Mutating an antibody Fv against a halobacterial winged helix-turn-helix regulator

The target is a winged helix-turn-helix transcriptional regulator from Halobacteria, possibly just one domain of it: MGDSDESGDRGGRRPVVSDEQILELILDSSDPVVSAPELASEFPVSKTAVYKRLRDLQDRRLVDSKKIGQGRAWWITSEGREFLDDPE

The starting Fv, with its heavy chain (HC) and light chain (LC) each numbered sequentially: VH: QVQLVESGPALVKPTQTLTLTCSFSGFSLTTPNMGVSWIRQPPGKALEWLALIMYNDDKGYSSSLKTRLTISKDTSKSQVVLTMTNMDPVDTATYYCARTKLILVKKYYVLNLWGRGTLVTVSS VL: QPVLTQPPSASGTPGQRVTISCSGSSSLSDSIHISWYQQVPGTAPKLLIYGNKHRFSGVPDRFSGSKSATSASLAISGLQSEDEADYYCAASDGSSGFSTVFGGGTKLTVL

Structure prediction before any mutation:
């Protein structure tokens, strides 16, 4: 899966991985929290791209995070679960 | 507000073809990973899944009933239609439509909002 | 597709914990995901649990779900009179791109 799925080249371009897919993976994890590298291993995008998406989701209150040692733990919020259950 | 409403005949004679329409609002079949399923429940008995149609026109049918079922959609009208041929008195049931979501990462379906159902009686 | 077997009935008293089982005729592999639906008599079903253990929005936290290799379970803690309903498990396996199978249902009585 590479960069070949780039249908748009302006600010309206659809991302290769949707917000919904990212939240679904966090929710379905067997662990209570996830890391950006863990999520990146499941998608055809870079670790940097996943981190940027997680920051955007956090700004929208759909996920939250905490620095743990040299890494960062991420988890879905109640608002993120509501978004998954009834996205608007 | 999200809702689904089933419509169709309350009475069908044996051998006739049943056509049911699910009219929905508050969501669209242009939304990725969204769809509509049909489920039935004979009086006093268990739920039985019948069919689904997804936003991209992917379809699924109950293996035991698939030769009798056809599902289609009209995205612009927010409608899904189920046709079931050769009706028999054992097909008497309440028929429900339900908003269906594909959880894409793990590849499974969830029926997260149901209509109130419509009773279809098959009798001479 | 597995056949899902549920006990036809279950009962408990207010405040107690009740567990409703859902047994597969074959192994419930990792690709199979279980959901649970509540149907109050005379009404349409509503979703309680999806993805084996995730509560749908608005569902009280006294409802919980789990899944093993052979079965799934719905637990209701702090049982209340309004929990009296029929409960259905359902299996979904999108590895073939479709299909949902319901269990036979369990009538829960609150004594």
């Amino acid at each position: 899966m590479g960069d070949s799925d780039e249908s748009g080249d302006r600010g309206g371009r659809r991302p290769v991985v949707s917000d919904e897919q990212i939240l679904e993976l966090i929710l379905d994890s067997s662990d209570p929290v996830v890391s950006a590298p863990e999520l990146a291993s499941e998608f055809p995008v870079s670790k940097t791209a996943v981190y940027k998406r997680l920051r955007d989701l956090q700004d929208r209150r759909l996920v939250d995070s905490k620095k743990i040692g040299q890494g960062r733990a991420w988890w879905i919020t109640s608002e993120g679960r509501e978004f998954l259950d009834d996205p608007e | 507000q999200v809702q689904l409403v089933e419509s169709g005949p309350a009475l069908v004679k044996p051998t006739q073809t049943l056509t049911l329409t699910c009219s929905f609002s508050g969501f669209s079949l242009t939304t990725p990973n969204m769809g509509v399923s049909w489920i039935r429940q004979p009086p006093g008995k268990a739920l039985e899944w019948l069919a689904l149609i997804m936003y991209n026109d992917d379809k699924g049918y109950s293996s035991s009933l698939k030769t009798r079922l056809t599902i289609s959609k009209d995205t612009s009208k927010s409608q899904v239609v189920l046709t079931m041929t050769n009706m028999d008195p054992v097909d008497t049931a309440t028929y429900y439509c339900a908003r269906t979501k594909l959880i894409l990462v793990k590849k499974y379906y969830v029926l997260n909002l149901w209509g109130r159902g419509t009773l279809v009686t098959v009798s001479s | 597709q597995p056949v899902l077997t549920q006990p036809p009935s279950a009962s408990g008293t207010p405040g107690q914990r009740v567990t409703i089982s859902c047994s597969g005729s074959s192994s419930l592999s990792d690709s199979i995901h279980i959901s649970w639906y509540q149907q109050v008599p005379g009404t349409a079903p509503k979703l309680l649990i999806y993805g084996n253990k995730h509560r749908f929005s608005g569902v009280p936290d006294r409802f919980s779900g789990s899944k093993s290799a052979t079965s799934a379970s719905l637990a209701i803690s702090g049982l209340q009179s309004e929990d009296e309903a029929d409960y259905y498990c359902a299996a979904s396996d999108g590895s073939s791109g479709f299909s949902t199978v319901f269990g036979g249902g369990t009538k829960l009585t609150v004594l």

All structures and effects here come from computer prediction, and none was measured.

Predicted affinity after HC K106R stood above that of the starting design. In CDR-H3, the lysine had only rested against target D28, whereas the arginine added a salt bridge to it. The broad guanidinium group pairs well with a carboxylate, which probably outweighed losing the LC H54 hydrogen bond to target D28 and the HC V105 contact with target Q21. This mutant became the running best.

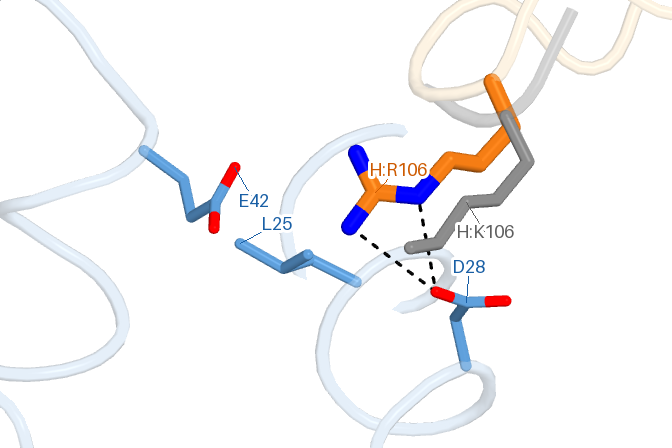
HC K106R near target L25, D28 and E42, with the old side chain gray, the new one orange and the target residues blue. Throughout, dashed lines are the polar contacts of just the one model drawn; the text follows the consensus of the predictions, so the two can differ.

In the LC F56R mutant, the modelled binding was weaker than in the running best. This CDR-L2 phenylalanine lay against target D85, and arginine did the same without forming a salt bridge. Presumably a flat ring covered that surface better than a flexible, charged chain. The phenylalanine stayed.

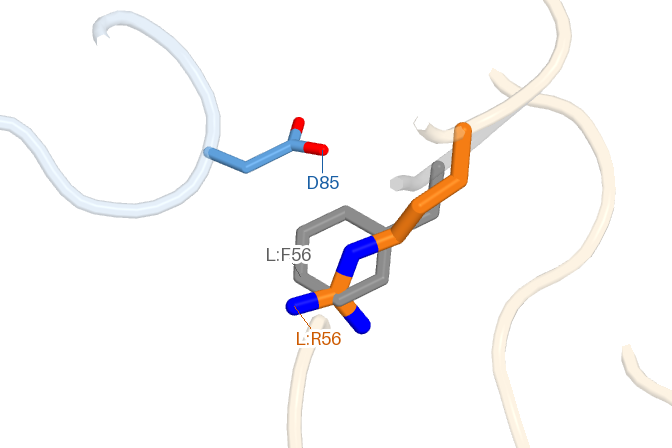
LC F56R beside target D85.

For binding to the target, the combination of HC I103T, HC R106K and LC F56Q was predicted to be detrimental. In CDR-H3, the smaller threonine only grazed target E24, where isoleucine had packed, and the return to lysine removed the salt bridge to target D28. The LC glutamine still lay against target D85. HC V105 lost contact with target E24 and L25, although HC K101 gained a salt bridge to target E24 and HC L104 picked up packing. Any of the three mutations could have contributed, and none was kept.

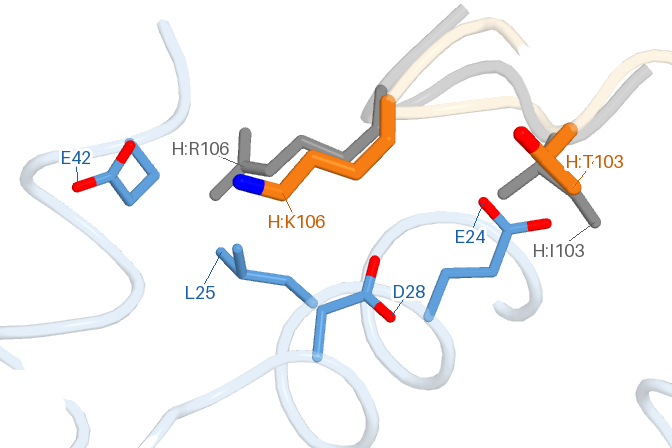
HC R106K and HC I103T with target E24, L25, D28 and E42.

The mutant with HC T31D, HC K101L and LC Y50F was predicted to bind far less tightly than the running best. It could not be placed reliably on the target, so only the old contacts offer clues. HC T31 in CDR-H1 had no consistent partner, HC K101 in CDR-H3 hydrogen bonded to the backbone of target L84, and the framework residue LC Y50 packed against target L27 and hydrogen bonded to target D85. Neither leucine nor phenylalanine has a side chain that can donate those bonds, and aspartate added negative charge against an acidic target. The causes could not be separated, and the set was dropped.

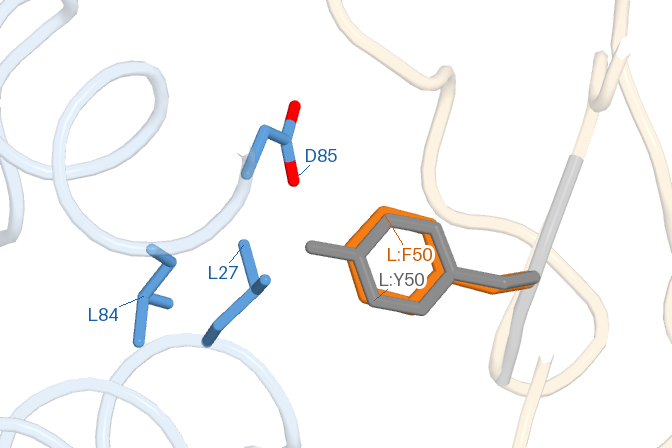
LC Y50F, laid onto the earlier design's pose, with target L27, L84 and D85.

LC F56N left the predicted hold on the target far looser than that of the running best, and it was discarded. Again no reliable binding mode emerged. A short, polar asparagine probably could not replace the ring lying on target D85, though that contact alone does not explain so large a drop.

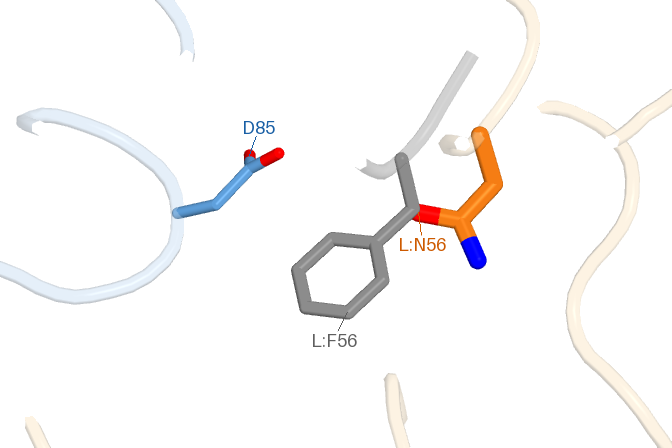
LC F56N and target D85.

With HC N56D and HC I103F together, computed affinity rose. HC position 56, in CDR-H2, had no persistent contact either way. At HC 103, isoleucine had packed against target E24, and the larger phenylalanine also reached target L84. HC T31 gained a hydrogen bond to target E88, and HC R106 gained a backbone hydrogen bond to target E24 while losing its packing on target D28. HC V105 traded target L25 for Q21. The extra hydrophobic contact is a plausible cause, but it was not tested alone. Both mutations entered the running best.

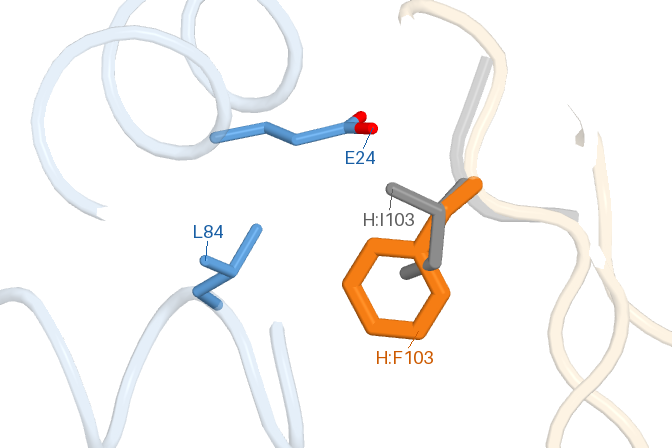
HC I103F with target E24 and L84.

On this new background, predicted affinity after LC F56R stood below that of the running best. This time the arginine did form a salt bridge with target D85, as well as lying against it, but neighboring LC S57 lost its packing on that aspartate. Even a charge pair apparently could not make up for the ring, so the mutation was left out.

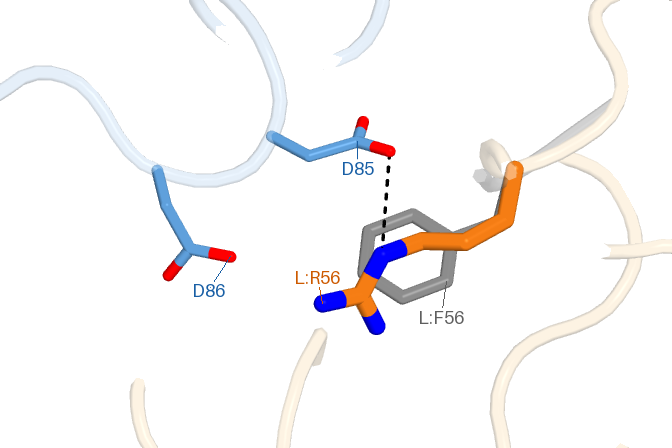
LC F56R near target D85 and D86.

In the mutant carrying HC M34R, HC L102E and HC L104V, the modelled binding was stronger than in the running best. The CDR-H1 methionine had packed against target P87, whereas arginine lay along target D86 and formed salt bridges with both E20 and D86. In CDR-H3, position 102 had no regular contact before or after, and V104 preserved the leucine's packing on target Q21 and backbone hydrogen bond to target E24.

The Fv also shifted on the target. HC R99 and HC N112 gained hydrogen bonds to the backbone of target D86 and D85, respectively, and HC R106 packed against target D28 again. The contacts of HC T31 with target E88 and HC V105 with target F43 were lost. A positive charge linking two acids looks like the main benefit, although that is an inference from a triple mutant. All three mutations were carried forward.

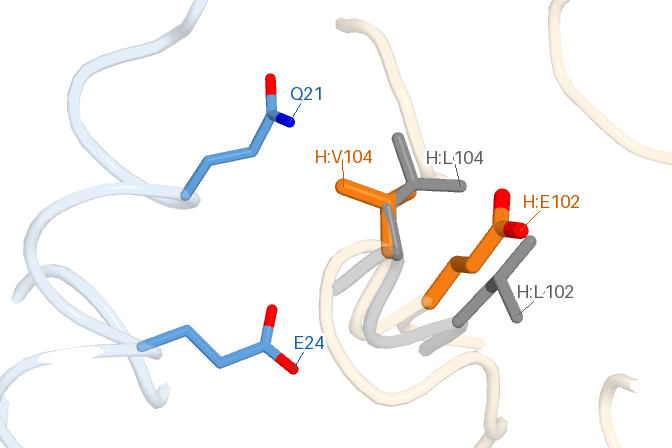
HC L104V and HC L102E with target Q21 and E24.

In this setting, LC F56R was predicted to be detrimental to binding. The phenylalanine now packed against both target D85 and P87, while arginine merely brushed the stretch from D85 to E88. LC S57 also lost contact with target P87, although HC R99 gained packing on target D86. Aromatic rings sit well against proline, which may have been a further reason to favor phenylalanine here. It was retained.

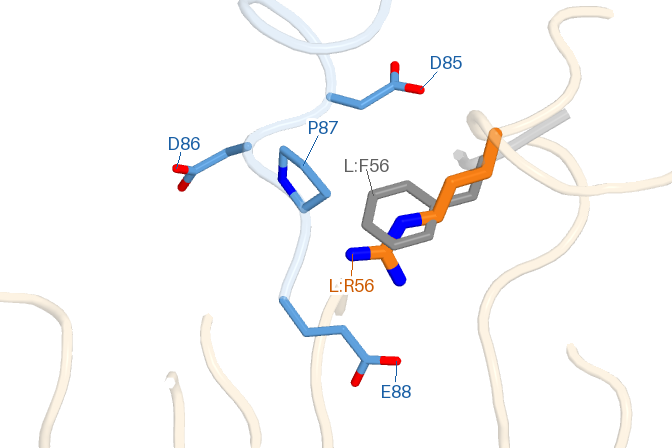
LC F56R alongside target D85, D86, P87 and E88.

The LC K53R mutant was predicted to bind more tightly than the running best, and replaced it. The CDR-L2 lysine had no stable contact, but arginine hydrogen bonded to the backbone of target D28 and S29, where a helix gives way to a loop. HC R99 also gained packing on target D86. Since the charge was unchanged, the gain probably came from arginine's reach and its ability to donate hydrogen bonds to neighboring carbonyls.

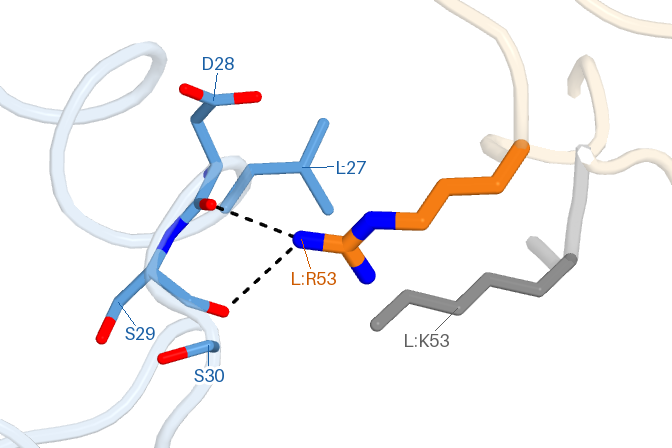
LC K53R with target L27, D28, S29 and S30.

HC Y55Q left the predicted hold on the target about as it was, and was not adopted. Neither side chain at this CDR-H2 position engaged the target consistently. The hydrogen bond from HC K101 to the target L84 backbone disappeared at no evident cost, suggesting that it was dispensable on this background.

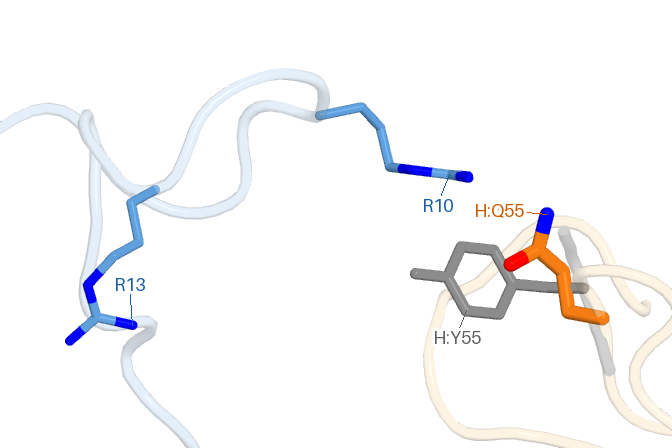
HC Y55Q with target R10 and R13.

With HC F103M, computed affinity held roughly steady. Methionine packed against target E24 and L84 just as phenylalanine had, though HC N112 lost its hydrogen bond to the target D85 backbone. This site seemed to call for a hydrophobic side chain long enough to span both residues, whether aromatic or not. The running best kept phenylalanine.

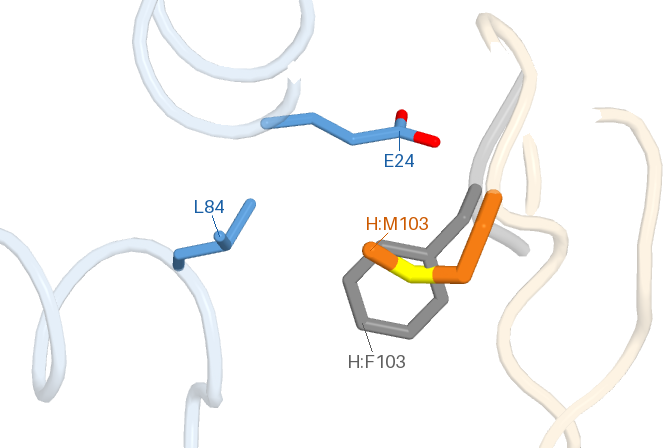
HC F103M with target E24 and L84.

Predicted affinity after LC R55K stood about level with that of the running best. The CDR-L2 arginine had made a backbone hydrogen bond with target R81, while lysine only skimmed target D85. That bond apparently contributed little, and the running best was unchanged.

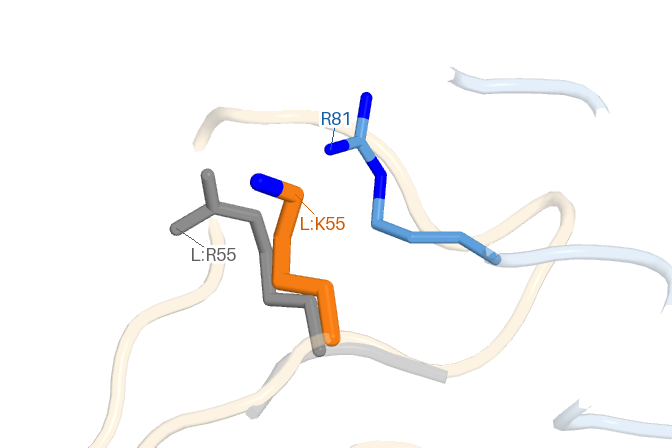
LC R55K and target R81.

In the HC Y55H mutant, the modelled binding was about as strong as in the running best. Like tyrosine and glutamine, histidine found no lasting partner on the target, which fits a position outside the working interface. Tyrosine stayed.

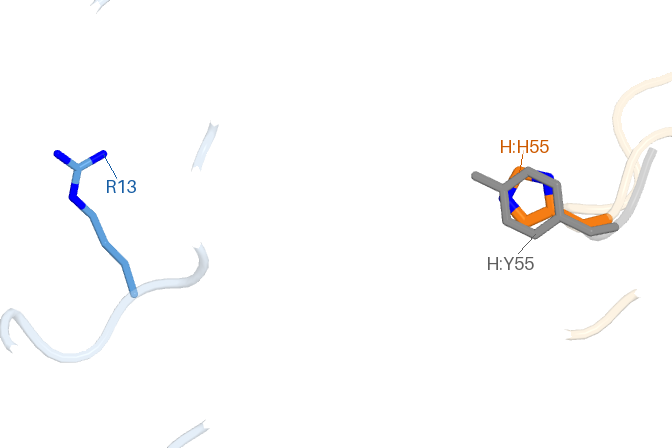
HC Y55H and target R13.

For binding, HC P32F was predicted to be essentially neutral. The CDR-H1 proline had been in marginal contact with target R14, and phenylalanine made no consistent contact despite its size. The HC K101 hydrogen bond to target L84 was again lost without a clear penalty. The mutation was not taken up.

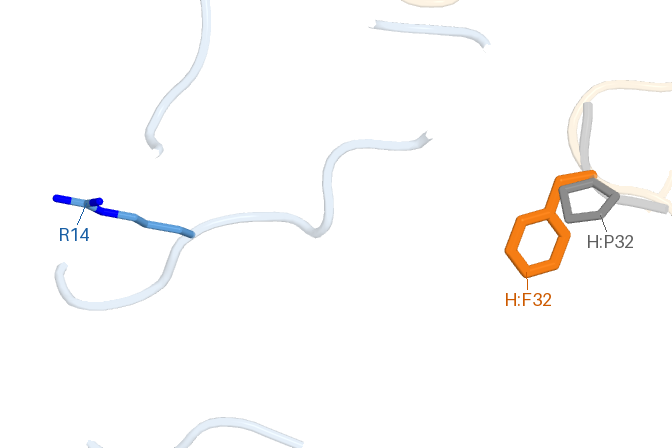
HC P32F and target R14.

The mutant combining HC R34P, HC F103H and LC Y50R was predicted to bind far less tightly than the running best. Proline gave up the salt bridges to target E20 and D86. Histidine still packed against target E24 and added a hydrogen bond to it, but no longer reached target L84. The LC arginine formed salt bridges with target E24 and D85 in place of tyrosine's hydrogen bond to D85 and packing against L27 and D85.

The binder moved, with HC R99 losing its packing and backbone hydrogen bond at target D86, and HC V104 losing its backbone bond to target E24 while gaining contact with target E20. The new polar contacts seemingly could not repay these losses, though no single mutation can be blamed. The set was rejected.

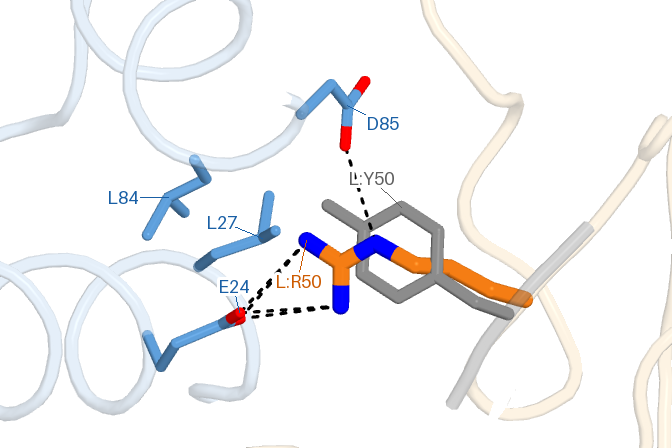
LC Y50R with target E24, L27, L84 and D85.

The best design overall carried HC M34R, N56D, L102E, I103F, L104V and K106R, plus LC K53R. It had a confidently modelled interface and was predicted to bind far better than the starting Fv.

Its sequence: VH: QVQLVESGPALVKPTQTLTLTCSFSGFSLTTPNRGVSWIRQPPGKALEWLALIMYDDDKGYSSSLKTRLTISKDTSKSQVVLTMTNMDPVDTATYYCARTKEFVVRKYYVLNLWGRGTLVTVSS VL: QPVLTQPPSASGTPGQRVTISCSGSSSLSDSIHISWYQQVPGTAPKLLIYGNRHRFSGVPDRFSGSKSATSASLAISGLQSEDEADYYCAASDGSSGFSTVFGGGTKLTVL

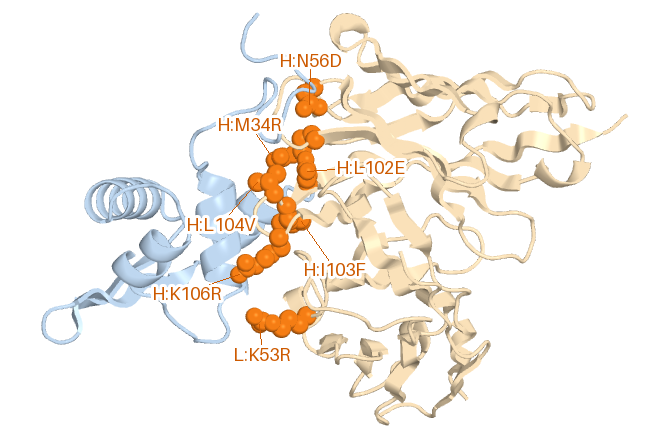
The whole final complex, with the target pale blue, the binder pale orange and side chains that differ from the start as orange spheres.

Overall, the predictions favored a binder that covered the target's acidic E20 to D28 helix and its C-terminal stretch from L84 to E88. Arginines suited the polar sites: HC R34 between target E20 and D86, HC R99 at target D86, HC R106 at target D28, and LC R53 at the backbone of target D28 and S29. At HC 106 and LC 53, single mutations favored arginine over lysine.

The favored designs also had close packing, with phenylalanine or methionine at HC 103 across target E24 and L84, and phenylalanine at LC 56 on target D85 and P87. They retained the backbone hydrogen bonds from HC V104 and V105 to target E24, as well as LC Y50, H54 and S57 against target L27, D28 and D85. HC 32, HC 55 and LC 55 tolerated the substitutions tried.

The predictions argued most clearly against a polar or charged replacement for LC F56, even one that formed a salt bridge. Replacing LC Y50 or putting a polar residue at HC 103 also looked risky, although that evidence came only from combined mutations. Despite this target's acidity, added positive charge was favored only where it left the important packing intact.